Biochemist: The target is a response regulator from Methanoregula, possibly just one domain of it, and the binder is an 89-residue minibinder.

Target sequence: MEDSMISALVVDPDPAMGSYISDICEKTGSFKVHTAESGEAALVWLFTNDVDVIVSGSRMPEMTGVELLRSLREQNLQIPFIFFTEEDSSALKNEAYINDAYGFITRRGTEKKPFLDLMRLMYWAAGYNDRMD

Starting binder: MNEEQREKFQRVMRNLIAMVAELERQNGMSDQLRDNMADRTEHLLLKYLPDDSEVWAVFREIRAAADNGESPAVLREPLERLKELGKSR

Predicted complex (target, then binder):
Amino acid sequence: MEDSMISALVVDPDPAMGSYISDICEKTGSFKVHTAESGEAALVWLFTNDVDVIVSGSRMPEMTGVELLRSLREQNLQIPFIFFTEEDSSALKNEAYINDAYGFITRRGTEKKPFLDLMRLMYWAAGYNDRMD
Amino acid sequence: MNEEQREKFQRVMRNLIAMVAELERQNGMSDQLRDNMADRTEHLLLKYLPDDSEVWAVFREIRAAADNGESPAVLREPLERLKELGKSR
Repeated sequence: MEDSMISALVVDPDPAMGSYISDICEKTGSFKVHTAESGEAALVWLFTNDVDVIVSGSRMPEMTGVELLRSLREQNLQIPFIFFTEEDSSALKNEAYINDAYGFITRRGTEKKPFLDLMRLMYWAAGYNDRMD
Repeated sequence: MNEEQREKFQRVMRNLIAMVAELERQNGMSDQLRDNMADRTEHLLLKYLPDDSEVWAVFREIRAAADNGESPAVLREPLERLKELGKSR
């Protein structure tokens, strides 16, 4: 049961949004989610923990989502990384892909469809992801 | 073929298979999901298999089917070619 669950790290500076994303994902029965409120907290947690996929906001104090992604890739951590953000910018999307993001989902508040798209990407990233052990 | 080259090829193949699987799922692929999967796959192709014209041709067929909302049935032949390419490489 738990062995088939997808483990995810959700990084968002708003604890309410992090909890909301976590609740929606876990309600499916397919995900186990840890939340972090900053890029630095995410990096600290990842030092001793593994996940199948990371979901991150783009605008965060101190360390942006792109800076977090770059830091992970510089450490050779190839964990699939998906942006989930209200920021809708072609420049940011291009920067995400250049840095090897798995995906970039634009959301509008809590509208349902972006959360469904996010979970579909998380599913593929974890089940058919590019990680090789 | 060396192991590194095979791993790169398999990463591209997994993403192509995922695109087909989502297209087959009740025709419910949103614009955002489609764009994400296609853009990811194209990035991997450019990075790992920039000159593999056969894999590129299969990708373009799958992308066109996704973009045009075509029936999943049109993907049967491209998918079979993809599987044969996986065996031959």

Where do they meet?

Structural biologist: The site spans two target helices and the strand between them. One helix presents Y97, the other D117, R120, L121, W124 and Y128. The strand exposes backbone around F104, and loops add D100, Y102 and D130. The binder docks with its first two helices. All structures and effects on binding here are computed, not measured in an experiment.

Biochemist: What does the binder replacement N36L do?

Structural biologist: Predicted binding is greatly reduced. N36, in helix 2, hydrogen-bonds to the target's Y97 and F104 backbone and rests against L121. With leucine, the binder cannot be placed reliably. Leucine's side chain cannot form those hydrogen bonds, which suggests they anchor the helix. The starting design remains the running best.

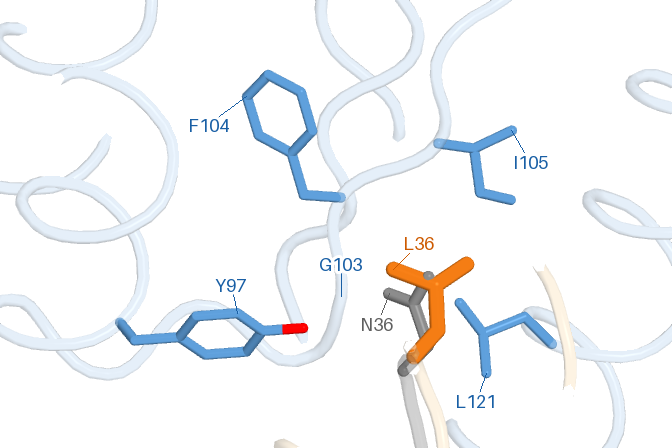
Binder replacement N36L, with the old side chain gray, the new one orange, and target residues including Y97, F104 and L121 blue. Only one of the repeated predictions is pictured each time, with dashes for its possible hydrogen bonds; only those that persist from model to model count as bonds in the text.

Biochemist: And D39N, a turn along that helix?

Structural biologist: It improves predicted binding and becomes the running best. D39 lies against the target's Y97, whereas N39 only grazes it, so the contacts don't explain the gain. Removing a negative charge near the target's acidic D100 may help.

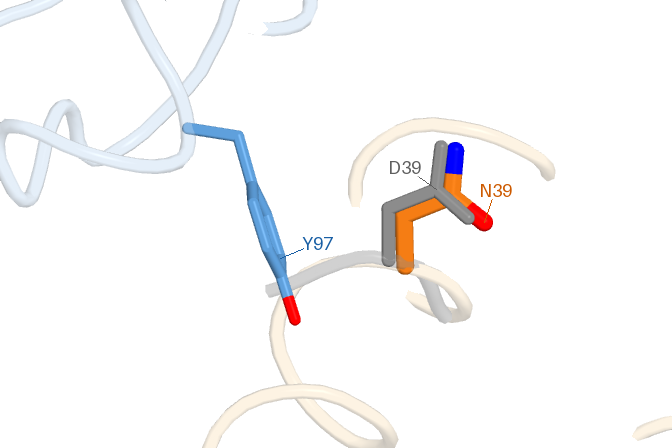
Binder replacement D39N beside target Y97.

Biochemist: Keeping N39, what about R40E with L44F?

Structural biologist: Predicted binding is reduced. In the running best, R40 of helix 2 forms a salt bridge with the target's D100 and leans on Y102. E40 touches Y97 and Y102 but cannot pair with D100, which binder K47 takes up instead. Position 44 has no lasting target contact either way. The charge reversal is the likelier cause, though it isn't isolated.

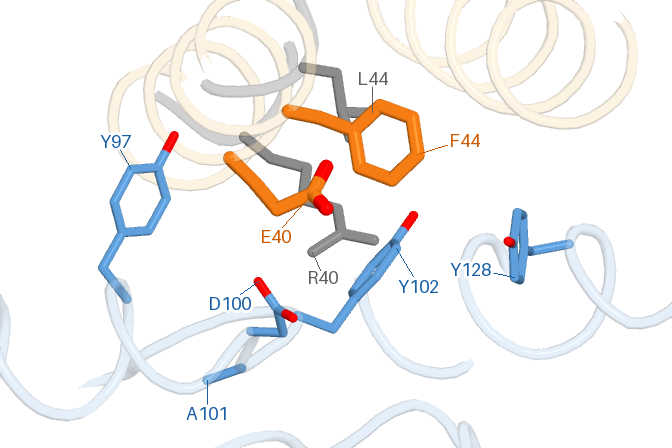
Binder replacements R40E and L44F, with target Y97, D100 and Y102.

Biochemist: How do E7S and E22Q fare in helix 1?

Structural biologist: They reduce predicted binding. Neither residue at position 7 engages the target. E22 bridges to the target's R120 and hydrogen-bonds to W124, while neutral Q22 merely rests on W124. The binder shifts, and its A21 and R25 lose their contacts. Those polar bonds may hold helix 1 in this pose.

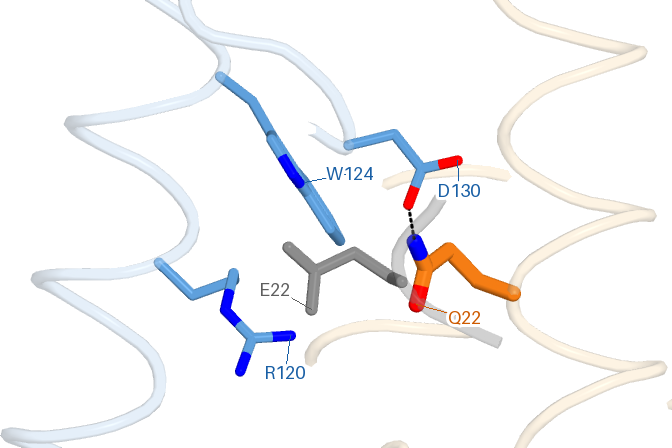
Binder replacement E22Q, with target R120, W124 and D130.

Biochemist: What happens with R25Y and S30A?

Structural biologist: There is a large reduction in predicted binding. Y25, in helix 1, still meets the target's R120 and removes a like-charge pairing, which looks harmless. But the binder's loop residue S30 hydrogen-bonds to target D117 and touches K113, and alanine hardly reaches either. Losing that hydroxyl is a plausible cause, although tyrosine may contribute.

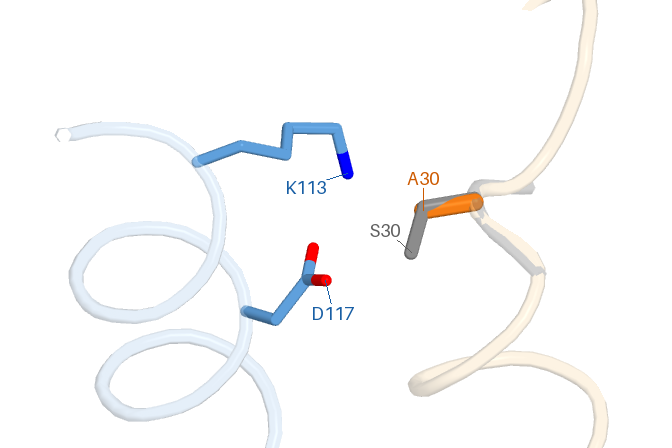
Binder replacement S30A near target K113 and D117.

Biochemist: And A18D together with E22H?

Structural biologist: This mutant has reduced predicted binding. A18 sits against the target's W124, while D18 finds no stable partner. H22 stays on W124 but lacks glutamate's hydrogen bond and its salt bridge to R120. The binder moves, bringing its M29 and L33 onto W124. Either replacement could be unseating helix 1.

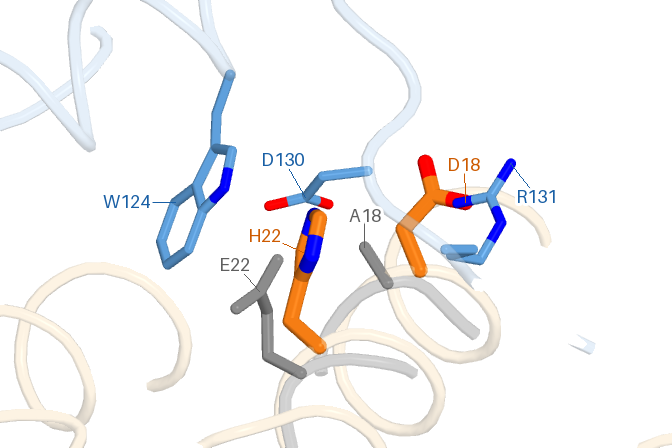
E22H and A18D, with the old binder overlaid on the new pose, near target W124, D130 and R131.

Biochemist: What about E22D with H43F?

Structural biologist: Predicted binding is sharply reduced. In helix 2, H43 only brushes the target's Y97, and F43 settles against both N94 and Y97. However, D22 loses glutamate's contacts with R120 and W124, the pose changes, and binder A21 and M37 leave W124. Aspartate may be too short in this setting, but the two effects can't be separated.

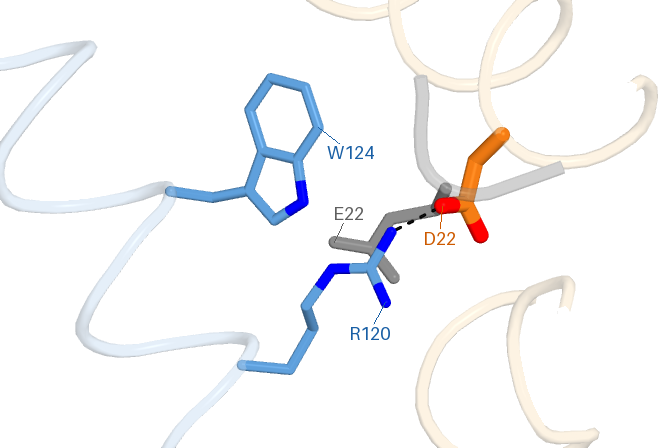
Binder replacement E22D, with target R120 and W124.

Biochemist: What comes of E7R and R40K?

Structural biologist: Predicted binding is essentially unchanged, so the D39N mutant remains the running best. Position 7 still makes no steady contact. K40 preserves the salt bridge to target D100 and the contact with Y102, and adds Y128. Binder R14 and N15 gain hydrogen bonds without a net benefit. Either positive side chain seems to serve at position 40.

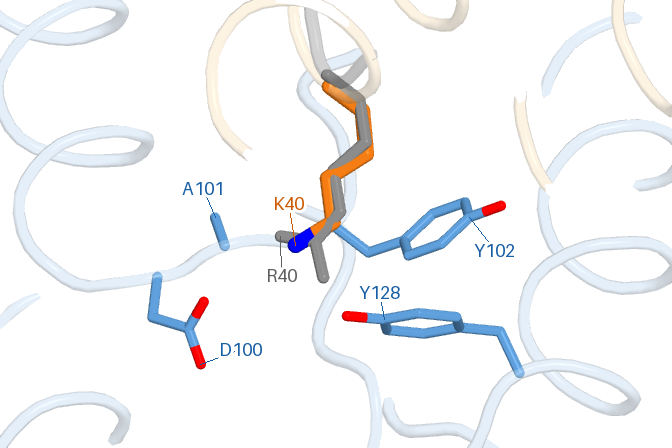
Binder replacement R40K among target D100, Y102 and Y128.

Biochemist: And E22D paired with L79M?

Structural biologist: That pair reduces predicted binding. Position 79, in helix 4, has no regular target contact before or after. D22 again lets go of the target's R120 and W124, and binder A18 and A21 slip off W124 as the pose moves. This strengthens the suspicion that this version of helix 1 needs glutamate's reach.

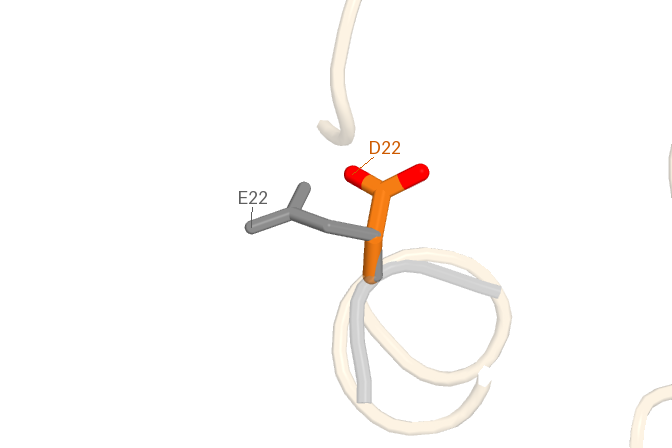
E22D, with the old binder overlaid on the new pose and no target residue near enough to draw.

Biochemist: How about L33I and R40W, both in helix 2?

Structural biologist: Predicted binding is reduced here. I33 retains leucine's contacts with the target's R120 and L121 and adds D117. W40 lies against A101 and Y102 but gives up the D100 salt bridge. That fits a preference for positive charge at position 40, though branched isoleucine may also suit the helix less well.

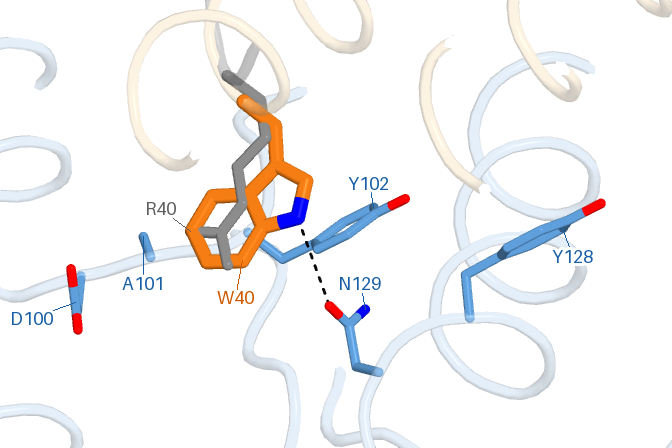
Binder replacement R40W, with target D100, A101 and Y102.

Biochemist: What do E7A and A18L do?

Structural biologist: Together they reduce predicted binding. Position 7 stays out of the interface. L18 touches the target's W124 as alanine does, but binder A21 loses W124 and R25 loses R120. The larger side chain may prop helix 1 away from the target.

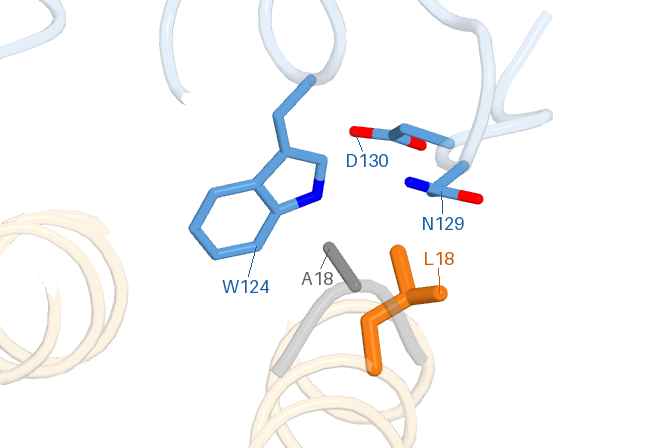
Binder replacement A18L, with target W124, N129 and D130.

Biochemist: And A18L alone?

Structural biologist: Predicted binding is again reduced, so this replacement is enough by itself. L18 reaches the target's Y128 as well as W124, yet the same A21 and R25 contacts disappear. Extra bulk here apparently costs the neighbours their fit.

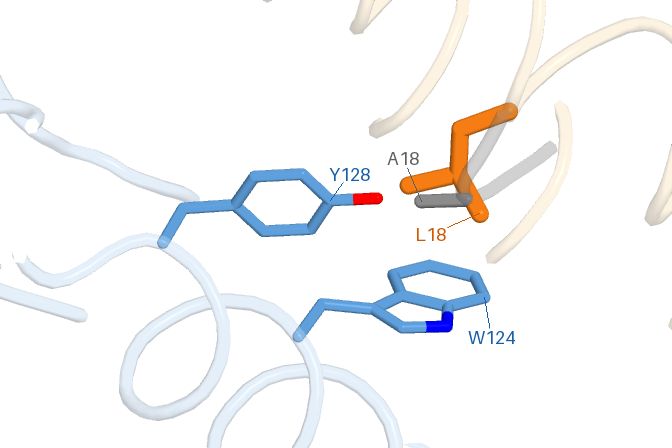
Binder replacement A18L beside target W124 and Y128.

Biochemist: What about A18V with H43W?

Structural biologist: The result is greatly reduced predicted binding. V18 keeps the contact with target W124. W43 goes well beyond histidine's light touch, lying against Y97 and I98 and hydrogen-bonding to the Y97 backbone. These contacts don't account for the loss. Valine's poor fit in helices or tryptophan's bulk could be responsible.

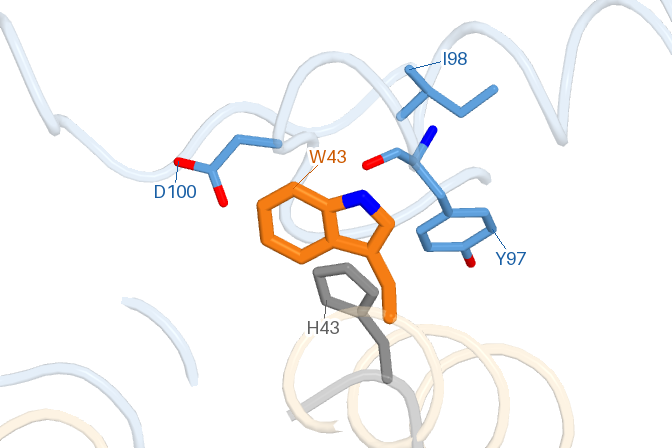
Binder replacement H43W, with target Y97, I98 and D100.

Biochemist: How does the mutant with R14I and L33Y fare?

Structural biologist: Its predicted binding is much reduced. In helix 1, R14 skims the target's Y128, whereas I14 meets W124. Y33 keeps leucine's partners, R120 and L121, and adds D117. Meanwhile, binder A21 and E22 lose W124, and binder D31 pairs with K113 but approaches the like-charged D117. The tyrosine ring may crowd this patch, though neither replacement is tested alone.

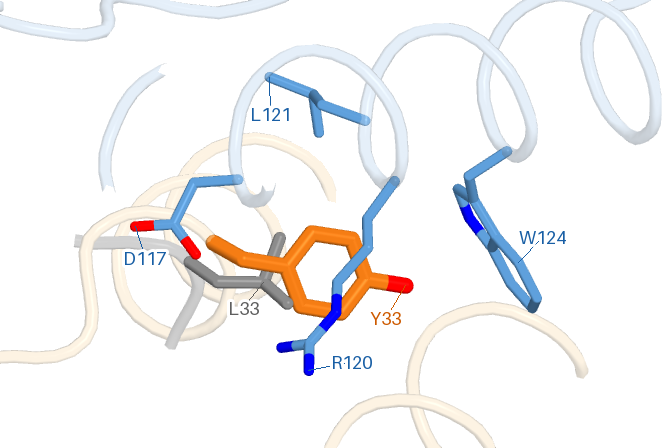
Binder replacement L33Y among target D117, R120, L121 and W124.

Biochemist: And R14K with M19Q?

Structural biologist: Predicted binding is improved, and both join N39 in the running best. K14 trades a glancing contact with the target's Y128 for one with M132. Q19, also in helix 1, rests on W124, where methionine has no consistent partner. The binder repositions: its N15 and N36 hydrogen-bond to the side chain and backbone of target Y102, respectively, and its D35 pairs with K93. These gains may outweigh A21 leaving W124 and E22 losing its salt bridge and hydrogen bond. Neither replacement can take sole credit.

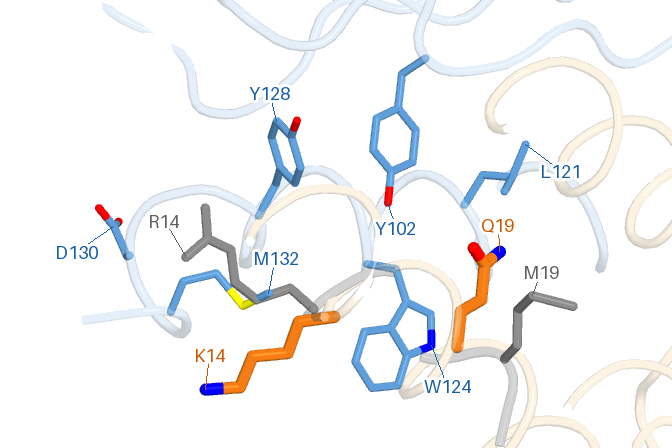
Binder replacements R14K and M19Q, with target Y102, W124, Y128 and M132.

Biochemist: From there, what do K14R and E22D do?

Structural biologist: They improve predicted binding, giving a new running best. Restoring R14 drops the contact with target M132. E22 only leans on W124 in this pose, while D22 hydrogen-bonds to it. Binder R11 gains a hydrogen bond to the Y128 backbone, and Q19 one to Y102, although A18, N36 and R40 each lose a contact. With the R120 salt bridge already gone, shortening residue 22 probably no longer carries its earlier cost. The reversion may contribute too.

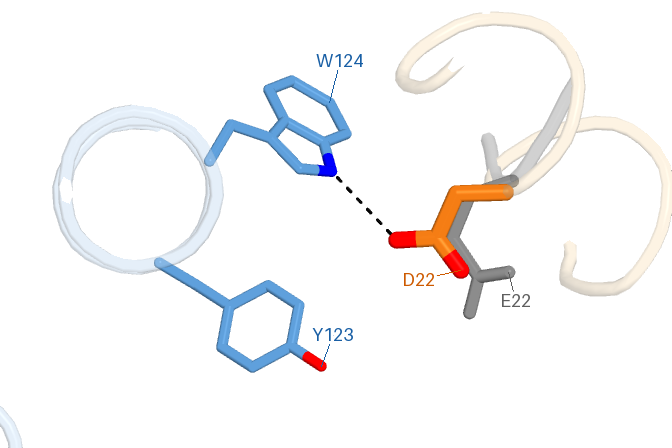
Binder replacement E22D beside target Y123 and W124.

Biochemist: What about V12W and L23W?

Structural biologist: Predicted binding is reduced, so neither is kept. In helix 1, V12 fits against the target's Y128, and L23 against R120 and W124. W12 scarcely reaches Y128 or D100, and W23 moves onto L121. Some contacts return elsewhere, but binder L33 loses W124 and H43 its hydrogen bond to N94. One or both rings may be too large.

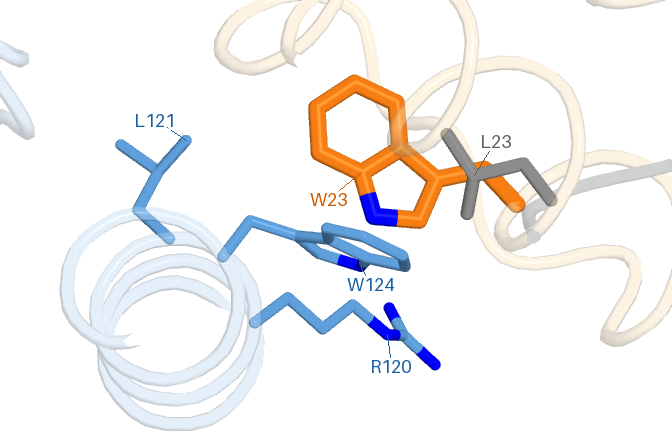
Binder replacement L23W, with target R120, L121 and W124.

Biochemist: Which design is best overall?

Structural biologist: The one carrying M19Q, E22D and D39N, whose predicted binding is greatly improved over the start, with a confidently modelled interface.

Final binder: MNEEQREKFQRVMRNLIAQVADLERQNGMSDQLRDNMANRTEHLLLKYLPDDSEVWAVFREIRAAADNGESPAVLREPLERLKELGKSR

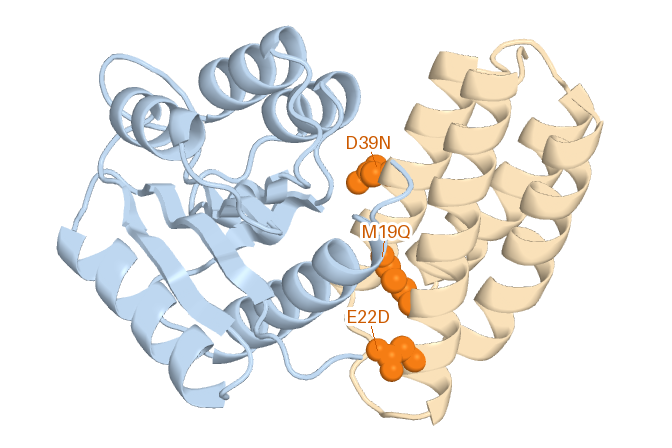
The whole final complex, with the target pale blue, the binder pale orange and side chains that differ from the start as orange spheres.

Biochemist: So what does this target want from a binder?

Structural biologist: The predictions favor polar anchors around modestly sized hydrophobic side chains. On binder helix 2, that means N36 hydrogen-bonding to target Y97 and nearby backbone, Q32 bonding to the T106 backbone, and neutral asparagine over aspartate at 39. They also favor leucine at 33 against L121, an acid at 35 facing K93, and a positive residue at 40. In the preceding loop, S30 offers a hydroxyl to D117.

On helix 1, the favored arrangement surrounds the target's Y102, W124 and Y128 with the binder's polar N15, Q19 and D22 and aliphatic V12 and L23, while binder R11 pairs with D130. The preferred acid at 22 seems to depend on the pose: glutamate when it bridges to R120, aspartate in the repositioned binder carrying Q19.

The predictions disfavor leucine at binder positions 18 and 36. Less certainly, because the replacements come in pairs, they disfavor removing the hydroxyl at 30 or the positive charge at 40, and placing large aromatics at 12, 23, 33 or 43, even where those add contacts.